User: The target is a PadR family transcriptional regulator from Corynebacterium: MGKRPPFDDGSVPDVALAILLSLGEPRHGYSIMQYLQENTEGALTLGPASAYTTLKKLNEAGFIEEVESDSRRRLYRITESGAVVAERNVTKRRQFIAWAEQLLQEVQQ

The starting nanobody is: QVQLQESGGGLVQAGGSLRLSCAASGTTSGIVVTGWYRQAPGKERELVAGIASDGDTVYADSVKGRFTISRDNAKNTVYLQMNSLKPEDTAVYYCAVDRKLPSPYGQIKTYWGQGTQVTVSS

The predicted pose of the binder on its target:
């Protein structure tokens, strides 16, 4: 029996989404970790084990791919389906925030 | 706090095997990944293998097919079985866990063991 693809319902957790969003240009794994630490003001900090296990899941899902390189380091880039799934996940979160903010005002009365 | 206790290092001849153990104690809830890392003199620390809480694994290319990471949840222990050892595998091996903190943002913190020496003689 084969494994189910990761993220098969189209939802990705924040770490996976953040990795996808870090790939506006191809990056090595360590560059992804540094980028996320800098651009989230430390709110999202990844060690290499978490980063590479998540990269493996994203690759198995078809949302990223390894780029052929003469370097000994693996370079990753986002795929078309990865870009679509990232956009959907950001949109879902934005929609949630829009109505949540409206309701929060009522809680704060 | 998570406390990590590594064991199983030592001296072995090329072609031999060692099994490293990393026992976790203290606050072990929220561990999402456990990894084995190694650092040879004059080199940067590198990930050797990792195992996620769902059982998924990753390996460095240099150890694929020779090393196996596994977990015994009853003992809160992660193992690294190292077969077909080469002199290039000589390093201090560190266990580390990534733990998701109880916070609104789900921040991840890495906790490190003290390291165990593995020396592979030719």
């Amino acid at each position: 029996m084969g494994k189910r693809p990761p993220f098969d319902d189209g939802s990705v957790p924040d770490v996976a989404l953040a990795i996808l969003l870090s790939l506006g240009e191809p990056r090595h794994g360590y560059s992804i970790m540094q980028y996320l630490q800098e651009n989230t003001e430390g709110a999202l900090t990844l060690g290499p084990a978490s980063a590479y296990t998540t990269l493996k899941k994203l690759n198995e899902a078809g949302f990223i791919e390894e780029v052929e390189s003469d370097s000994r380091r693996r370079l990753y880039r986002i795929t078309e389906s990865g870009a679509v799934v990232a956009e959907r996940n950001v949109t879902k979160r934005r929609q949630f925030i829009a109505w949540a903010e409206q309701l929060l005002q009522e809680v704060q009365q | 706090q998570v406390q990590l206790q590594e064991s199983g290092g030592g001296l072995v001849q090329a072609g031999g095997s060692l099994r490293l153990s990393c026992a976790a104690s203290g606050t072990t809830s929220g561990i999402v990944v456990t990894g084995w890392y190694r650092q040879a003199p004059g080199k940067e620390r590198e990930l050797v293998a990792g195992i996620a809480s769902d059982g998924d694994t990753v390996y460095a290319d240099s150890v694929k097919g020779r090393f196996t990471i596994s977990r015994d949840n009853a003992k809160n222990t992660v193992y690294l079985q190292m077969n077909s050892l080469k002199p290039e595998d000589t390093a201090v091996y560190y266990c580390a866990v990534d733990r998701k903190l109880p916070s609104p943002y789900g921040q991840i913190k890495t906790y490190w063991g003290q390291g165990t020496q593995v020396t592979v003689s030719s």

Where does it sit?

Advisor: All structures and outcomes here are computed rather than measured, with each effect drawn from comparing predicted interfaces. Numbering runs sequentially along each chain, not by an antibody scheme.

The nanobody covers a helical stretch of the target from P48 to K57. Binder V33, Y37, L47 and D98 gather around its start, while binder V58 rests on target Y52, T53 and K56. Binder D54 and D56 pair with the helix's lysines, and binder D61 with target R74. CDR3 reaches the target loop at A43.

User: Is T57N+I108F likely to hurt the interaction?

Advisor: Yes, it likely does, so the starting design stays. Binder T57 in CDR2 hydrogen-bonds to target K56 through its backbone, and binder I108 in CDR3 only grazes target V15, T45, L46 and S50. The variant has no reliable pose, so neither mutation can be singled out.

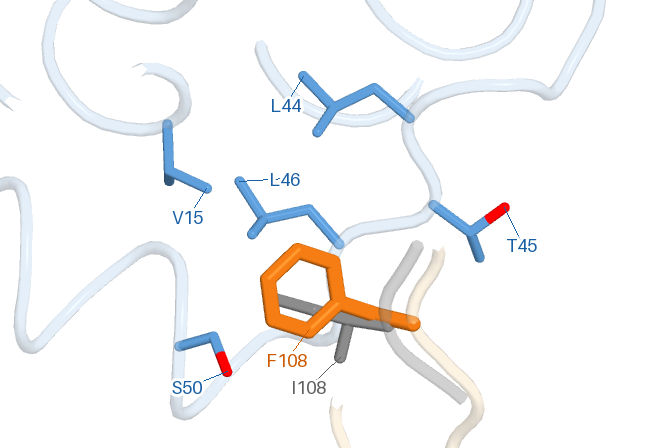
I108F near target V15, T45, L46 and S50, with the old side chain gray, the new one orange and target residues blue. These views use one predicted model apiece and draw its polar contacts as dashes; the discussion ignores those that don't recur across predictions.

User: Does T110I lose or gain affinity relative to the running best?

Advisor: It gains predicted affinity and becomes the running best. Binder T110 in CDR3 hardly reaches target G47, whereas isoleucine packs against it. Glycine leaves its backbone exposed, and a larger, nonpolar neighbor may cover that surface better.

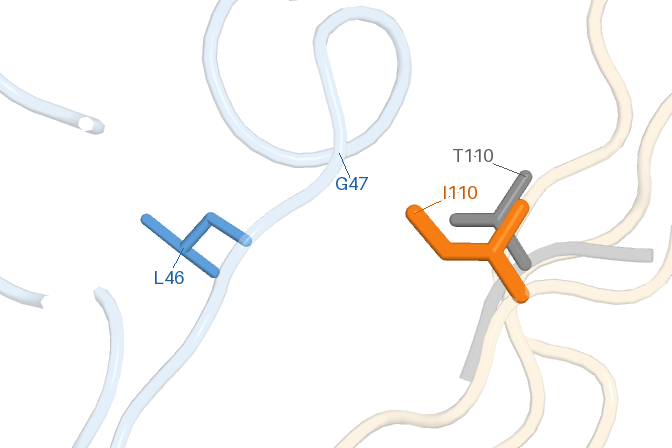
T110I beside target L46 and G47.

User: With I110 in place, is A52P+D56K bad news for binding?

Advisor: Yes, the prediction is very bad news. In CDR2, binder A52 lightly touches target T53, and binder D56 forms salt bridges with target K56 and K57. No dependable pose emerges for the variant. Lysine would put a positive charge beside two others, and proline could distort the loop, so either may contribute.

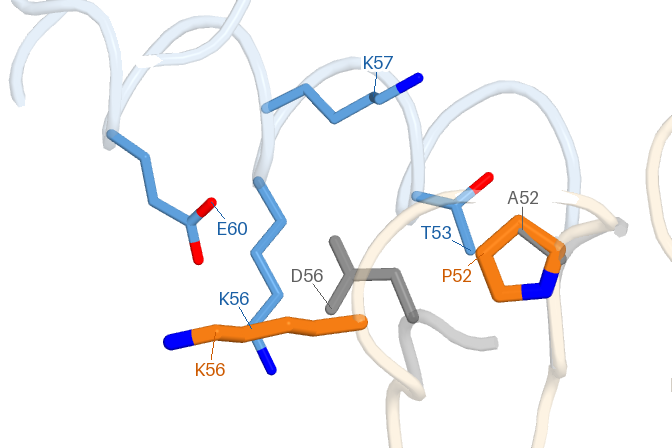
A52P+D56K with target T53, K56, K57 and E60.

User: Would D98E+Q107F hurt the interaction?

Advisor: Yes, it is predicted to hurt badly. Binder D98 in CDR3 hydrogen-bonds to the side chain and backbone of target S50. Glutamate keeps those bonds and adds others to the backbone of target G47 and A49. Binder F107, like the glutamine it replaces, only skims the target loop around A43. Elsewhere, binder D56 trades its salt bridge with target K57 for packing. These contacts do not readily explain so large a loss.

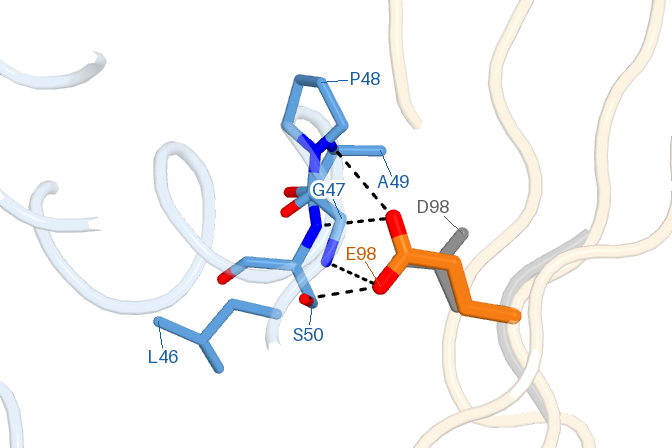
D98E beside target G47, A49 and S50.

User: Does V58P+D98L lose or gain affinity?

Advisor: It loses a great deal of predicted affinity, and cannot be placed with confidence. Leucine cannot make the side-chain hydrogen bonds that binder D98 offers target S50. Proline may also disturb the strand that holds binder V58 against target Y52, T53 and K56.

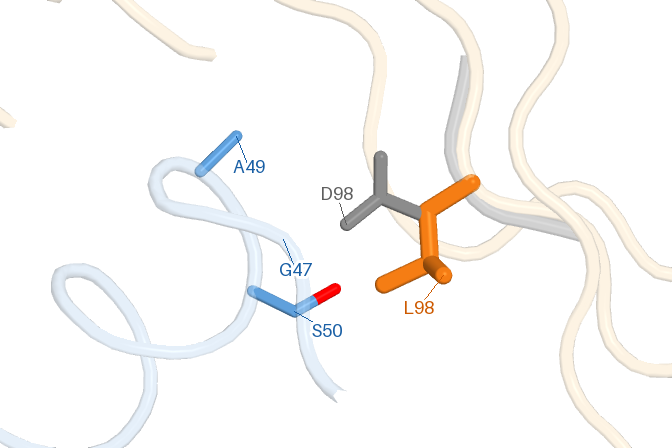
D98L laid onto the earlier pose, near target G47, A49 and S50.

User: Is A52Y bad news for binding?

Advisor: Yes, modelled binding is far worse. Binder A52 just brushes target T53, and the tyrosine design finds no convincing pose. A light contact need not mean spare room: the ring probably does not fit between CDR2 and the helix.

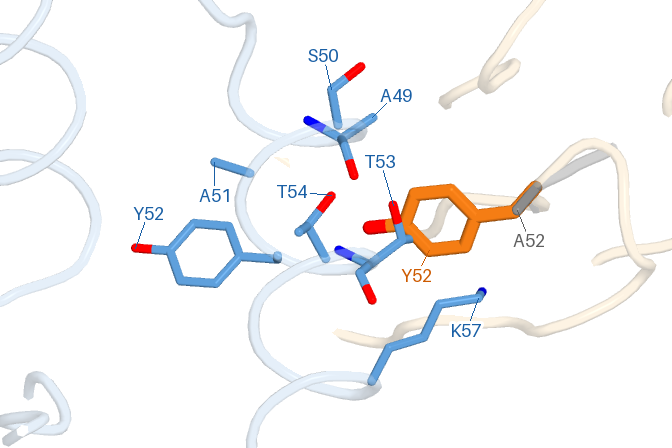
A52Y laid onto the earlier pose, near target A49, S50, T53 and K57.

User: Is V33Q+D98Y likely to hurt the interaction?

Advisor: Yes, a large loss is predicted. Binder V33 in CDR1 packs against target A49 and S50, whereas glutamine hydrogen-bonds to both and lies against target G47 through A49. Binder Y98 gives up the bonds to target S50 and lies along target T45 through P48. These new contacts belong to a different pose, which suggests that the original arrangement cannot accommodate the larger pair.

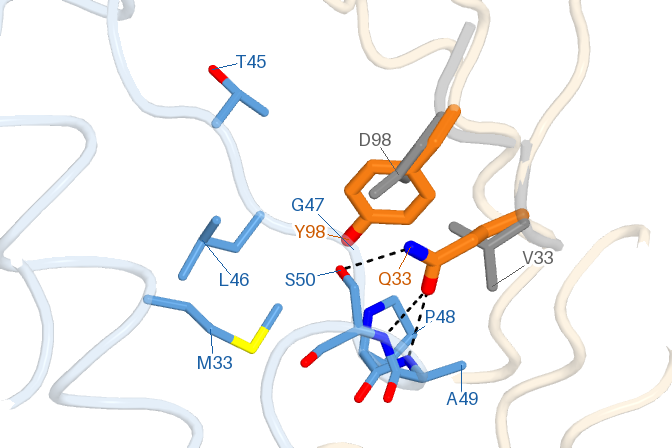
V33Q+D98Y with the old binder laid onto the new pose, near target T45 through S50.

User: Does G35Y+D54S lose or gain affinity?

Advisor: Predicted affinity falls sharply, and no trustworthy pose remains. Binder G35 sits at the edge of contact with target A49, where a tyrosine may collide with the helix. Serine also removes the charge that binder D54 pairs with target K57. Their effects cannot be separated here.

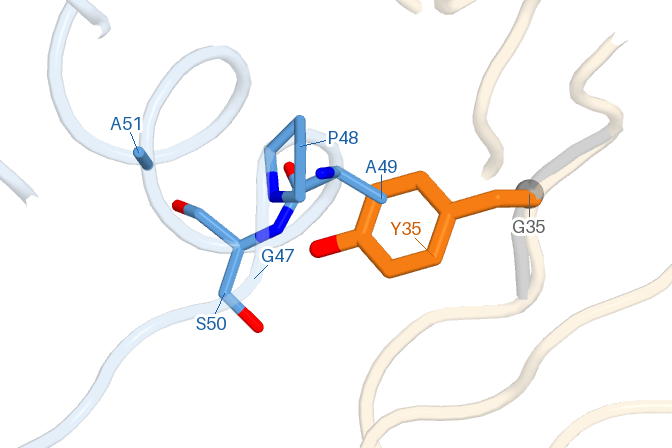
G35Y laid onto the earlier pose, near target P48, A49 and S50.

User: Is V58F bad news for binding?

Advisor: Yes, it is expected to weaken binding. Binder V58 contacts target Y52, T53 and K56, while phenylalanine reaches target A49 and leaves K56. Binder V33 and D98 gain some packing, but binder L47 loses target Y52, and binder D56 loses its packing on target K56 and its salt bridge with K57. The ring seems to fit at its neighbors' expense.

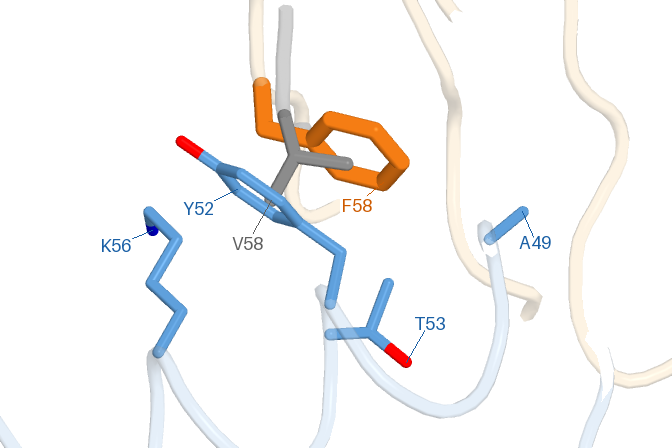
V58F among target A49, Y52, T53 and K56.

User: Would G35L+D56N hurt the interaction?

Advisor: Yes, it likely hurts severely, and the pose becomes uncertain. Leucine adds bulk where binder G35 approaches target A49, so crowding is again plausible. Asparagine gives up the salt bridges from binder D56 to target K56 and K57, although it can still hydrogen-bond, and this pair does not show whether that matters.

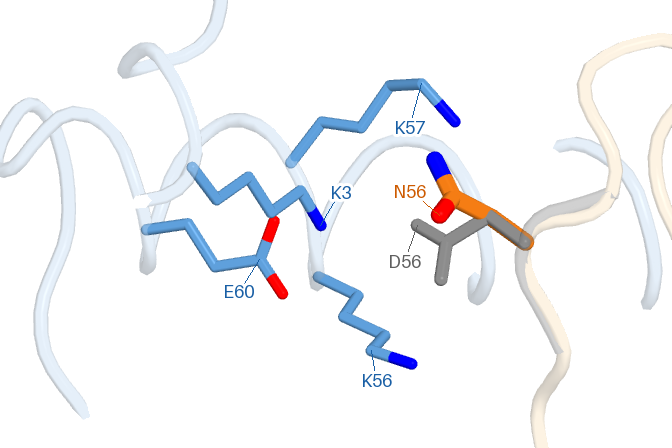
D56N laid onto the earlier pose, near target K56, K57 and E60.

User: Does Q107F+I110T lose or gain affinity?

Advisor: It loses heavily in the prediction, with no reliable placement. I110T undoes the earlier gain, removing the isoleucine that covers target G47. Binder Q107 has only a glancing contact with target A43, yet both designs carrying F107 fare very poorly. That casts suspicion on phenylalanine without isolating it.

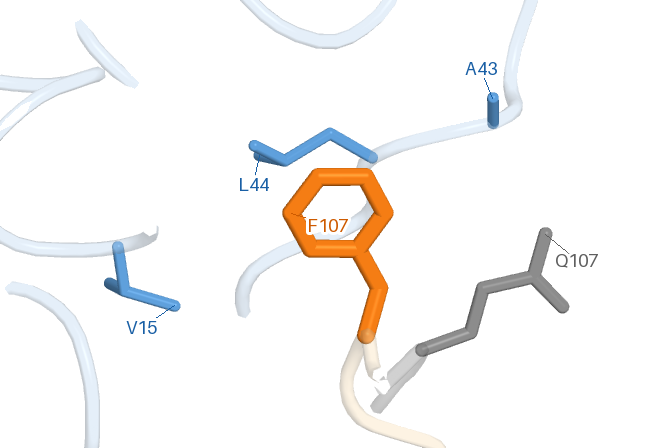
Q107F near target V15, A43 and L44.

User: Is V33A+Y105L bad news for binding?

Advisor: No, the prediction is good news, and both mutations join T110I in the running best. Binder A33 still packs against target A49 and S50. Binder Y105 has no steady target contact, but leucine settles on target A43. Binder D98 also gains packing on target G47 and S50, and binder I108 on target T45. The smaller side chains may let CDR3 sit closer, though the credit belongs to the pair.

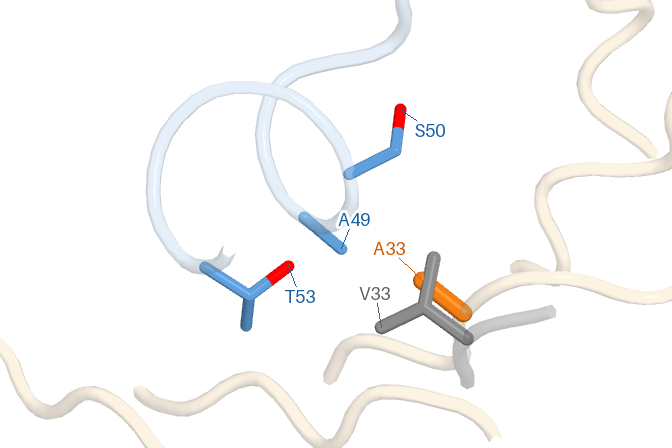
V33A beside target A49, S50 and T53.

User: Is G50Y+D56N likely to hurt the interaction?

Advisor: Yes, it is predicted to hurt greatly, leaving no credible pose. Binder G50 in CDR2 lies just within reach of target A49 and T53, so tyrosine may wedge the two surfaces apart. D56N again removes the charge facing target K56 and K57, and its share is unknown.

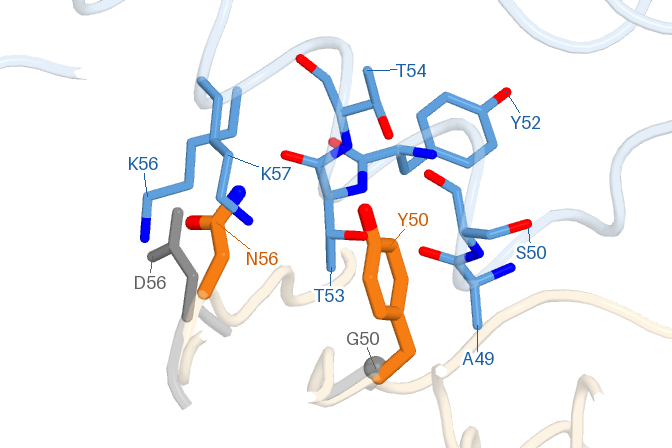
G50Y+D56N laid onto the earlier pose, near target A49, T53, K56 and K57.

User: Does A33L lose or gain affinity?

Advisor: Its computed affinity is much lower. Binder A33 fits against target A49 and S50, while the leucine design cannot be positioned reliably. Since alanine and valine both fit, the likely explanation is a space too shallow for a longer side chain.

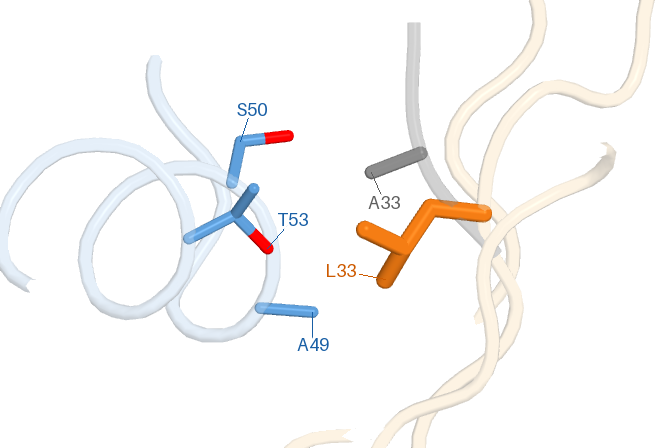
A33L beside target A49, S50 and T53.

User: Is D56N+D98E bad news for binding?

Advisor: No, predicted binding improves, and this design becomes the running best. Binder N56 replaces the salt bridges with hydrogen bonds to target K56 and the backbone of T53. Binder E98 keeps the bonds to target S50 and adds one to the backbone of A49. Backbone NH groups at the start of a helix often lack partners, and the longer acid may reach them better. Binder G106 gains a backbone bond with target T45, while binder L47 and I110 lose their packing on target A49 and G47, respectively.

Both mutations also appear in much poorer designs, so those losses may reflect the accompanying mutations or the surrounding sequence.

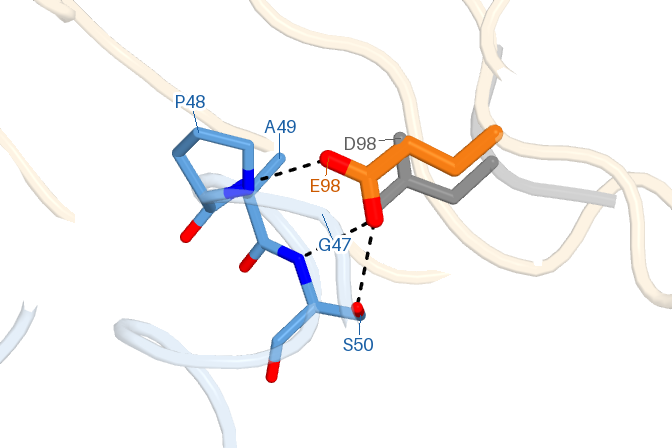
D98E with target G47, P48, A49 and S50.

User: Would N56Y+I110V hurt the interaction?

Advisor: No, the predicted interaction stays about the same, and the running best is unchanged. Binder Y56 exchanges asparagine's hydrogen bonds for packing on target T53, K56, K57 and E60, plus a hydrogen bond to E60. Binder I110 now only grazes target G47 and P48, and valine likewise grazes G47. The exchanges may simply balance.

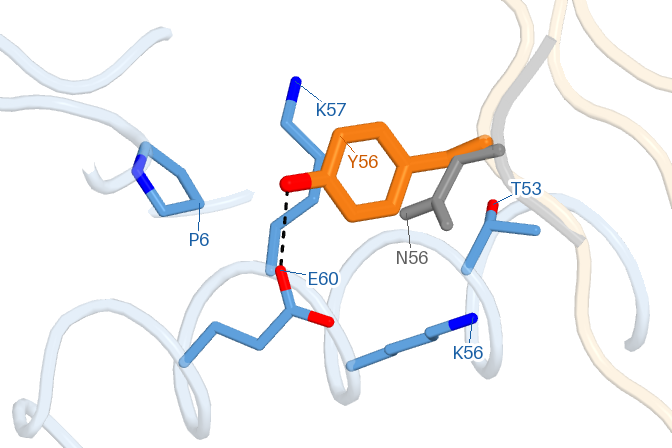
N56Y among target T53, K56, K57 and E60.

User: Which design is best overall, and what does this target want from a binder?

Advisor: The best carries V33A+D56N+D98E+Y105L+T110I and is predicted to bind far better than the start, with a confidently modelled interface.

Its sequence is: QVQLQESGGGLVQAGGSLRLSCAASGTTSGIVATGWYRQAPGKERELVAGIASDGNTVYADSVKGRFTISRDNAKNTVYLQMNSLKPEDTAVYYCAVERKLPSPLGQIKIYWGQGTQVTVSS

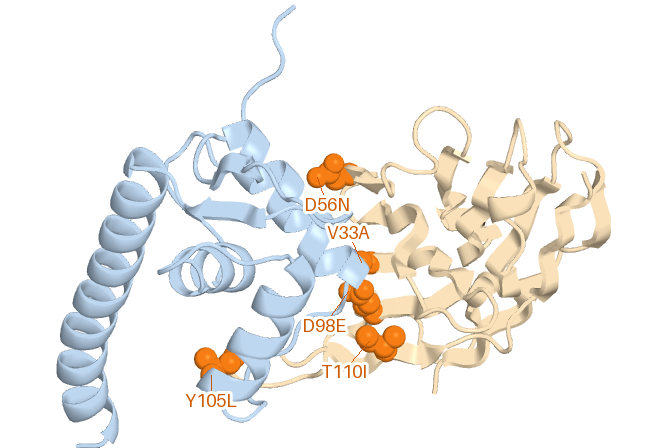
The final complex, with the target pale blue, the binder pale orange and side chains that differ from the start as orange spheres.

The predictions favor a close fit around the start of the target helix. That means a small side chain at binder 33 against target A49 and S50, and an acid at binder 98 to accept their hydrogen bonds. Binder Y37 and L47 cover target P48, and compact V58 suits target Y52, T53 and K56 better than phenylalanine does.

Toward the edge, binder D54 and D61 pair with target K57 and R74. Binder 56 need not be acidic, since asparagine and tyrosine both appear in favorable designs. Along the target loop from G42 to L46, binder L105 and I108 supply aliphatic packing, Q107 bonds to the backbone of target G42, and the backbones of binder G106 and I108 bond to target T45.

The predictions most clearly disfavor extra bulk at binder 33, 52 and 58. On evidence from paired mutations only, they also favor keeping glycine at binder 35 and 50, and avoiding proline in CDR2, lysine at 56, leucine or tyrosine at 98, and phenylalanine at 107 or 108.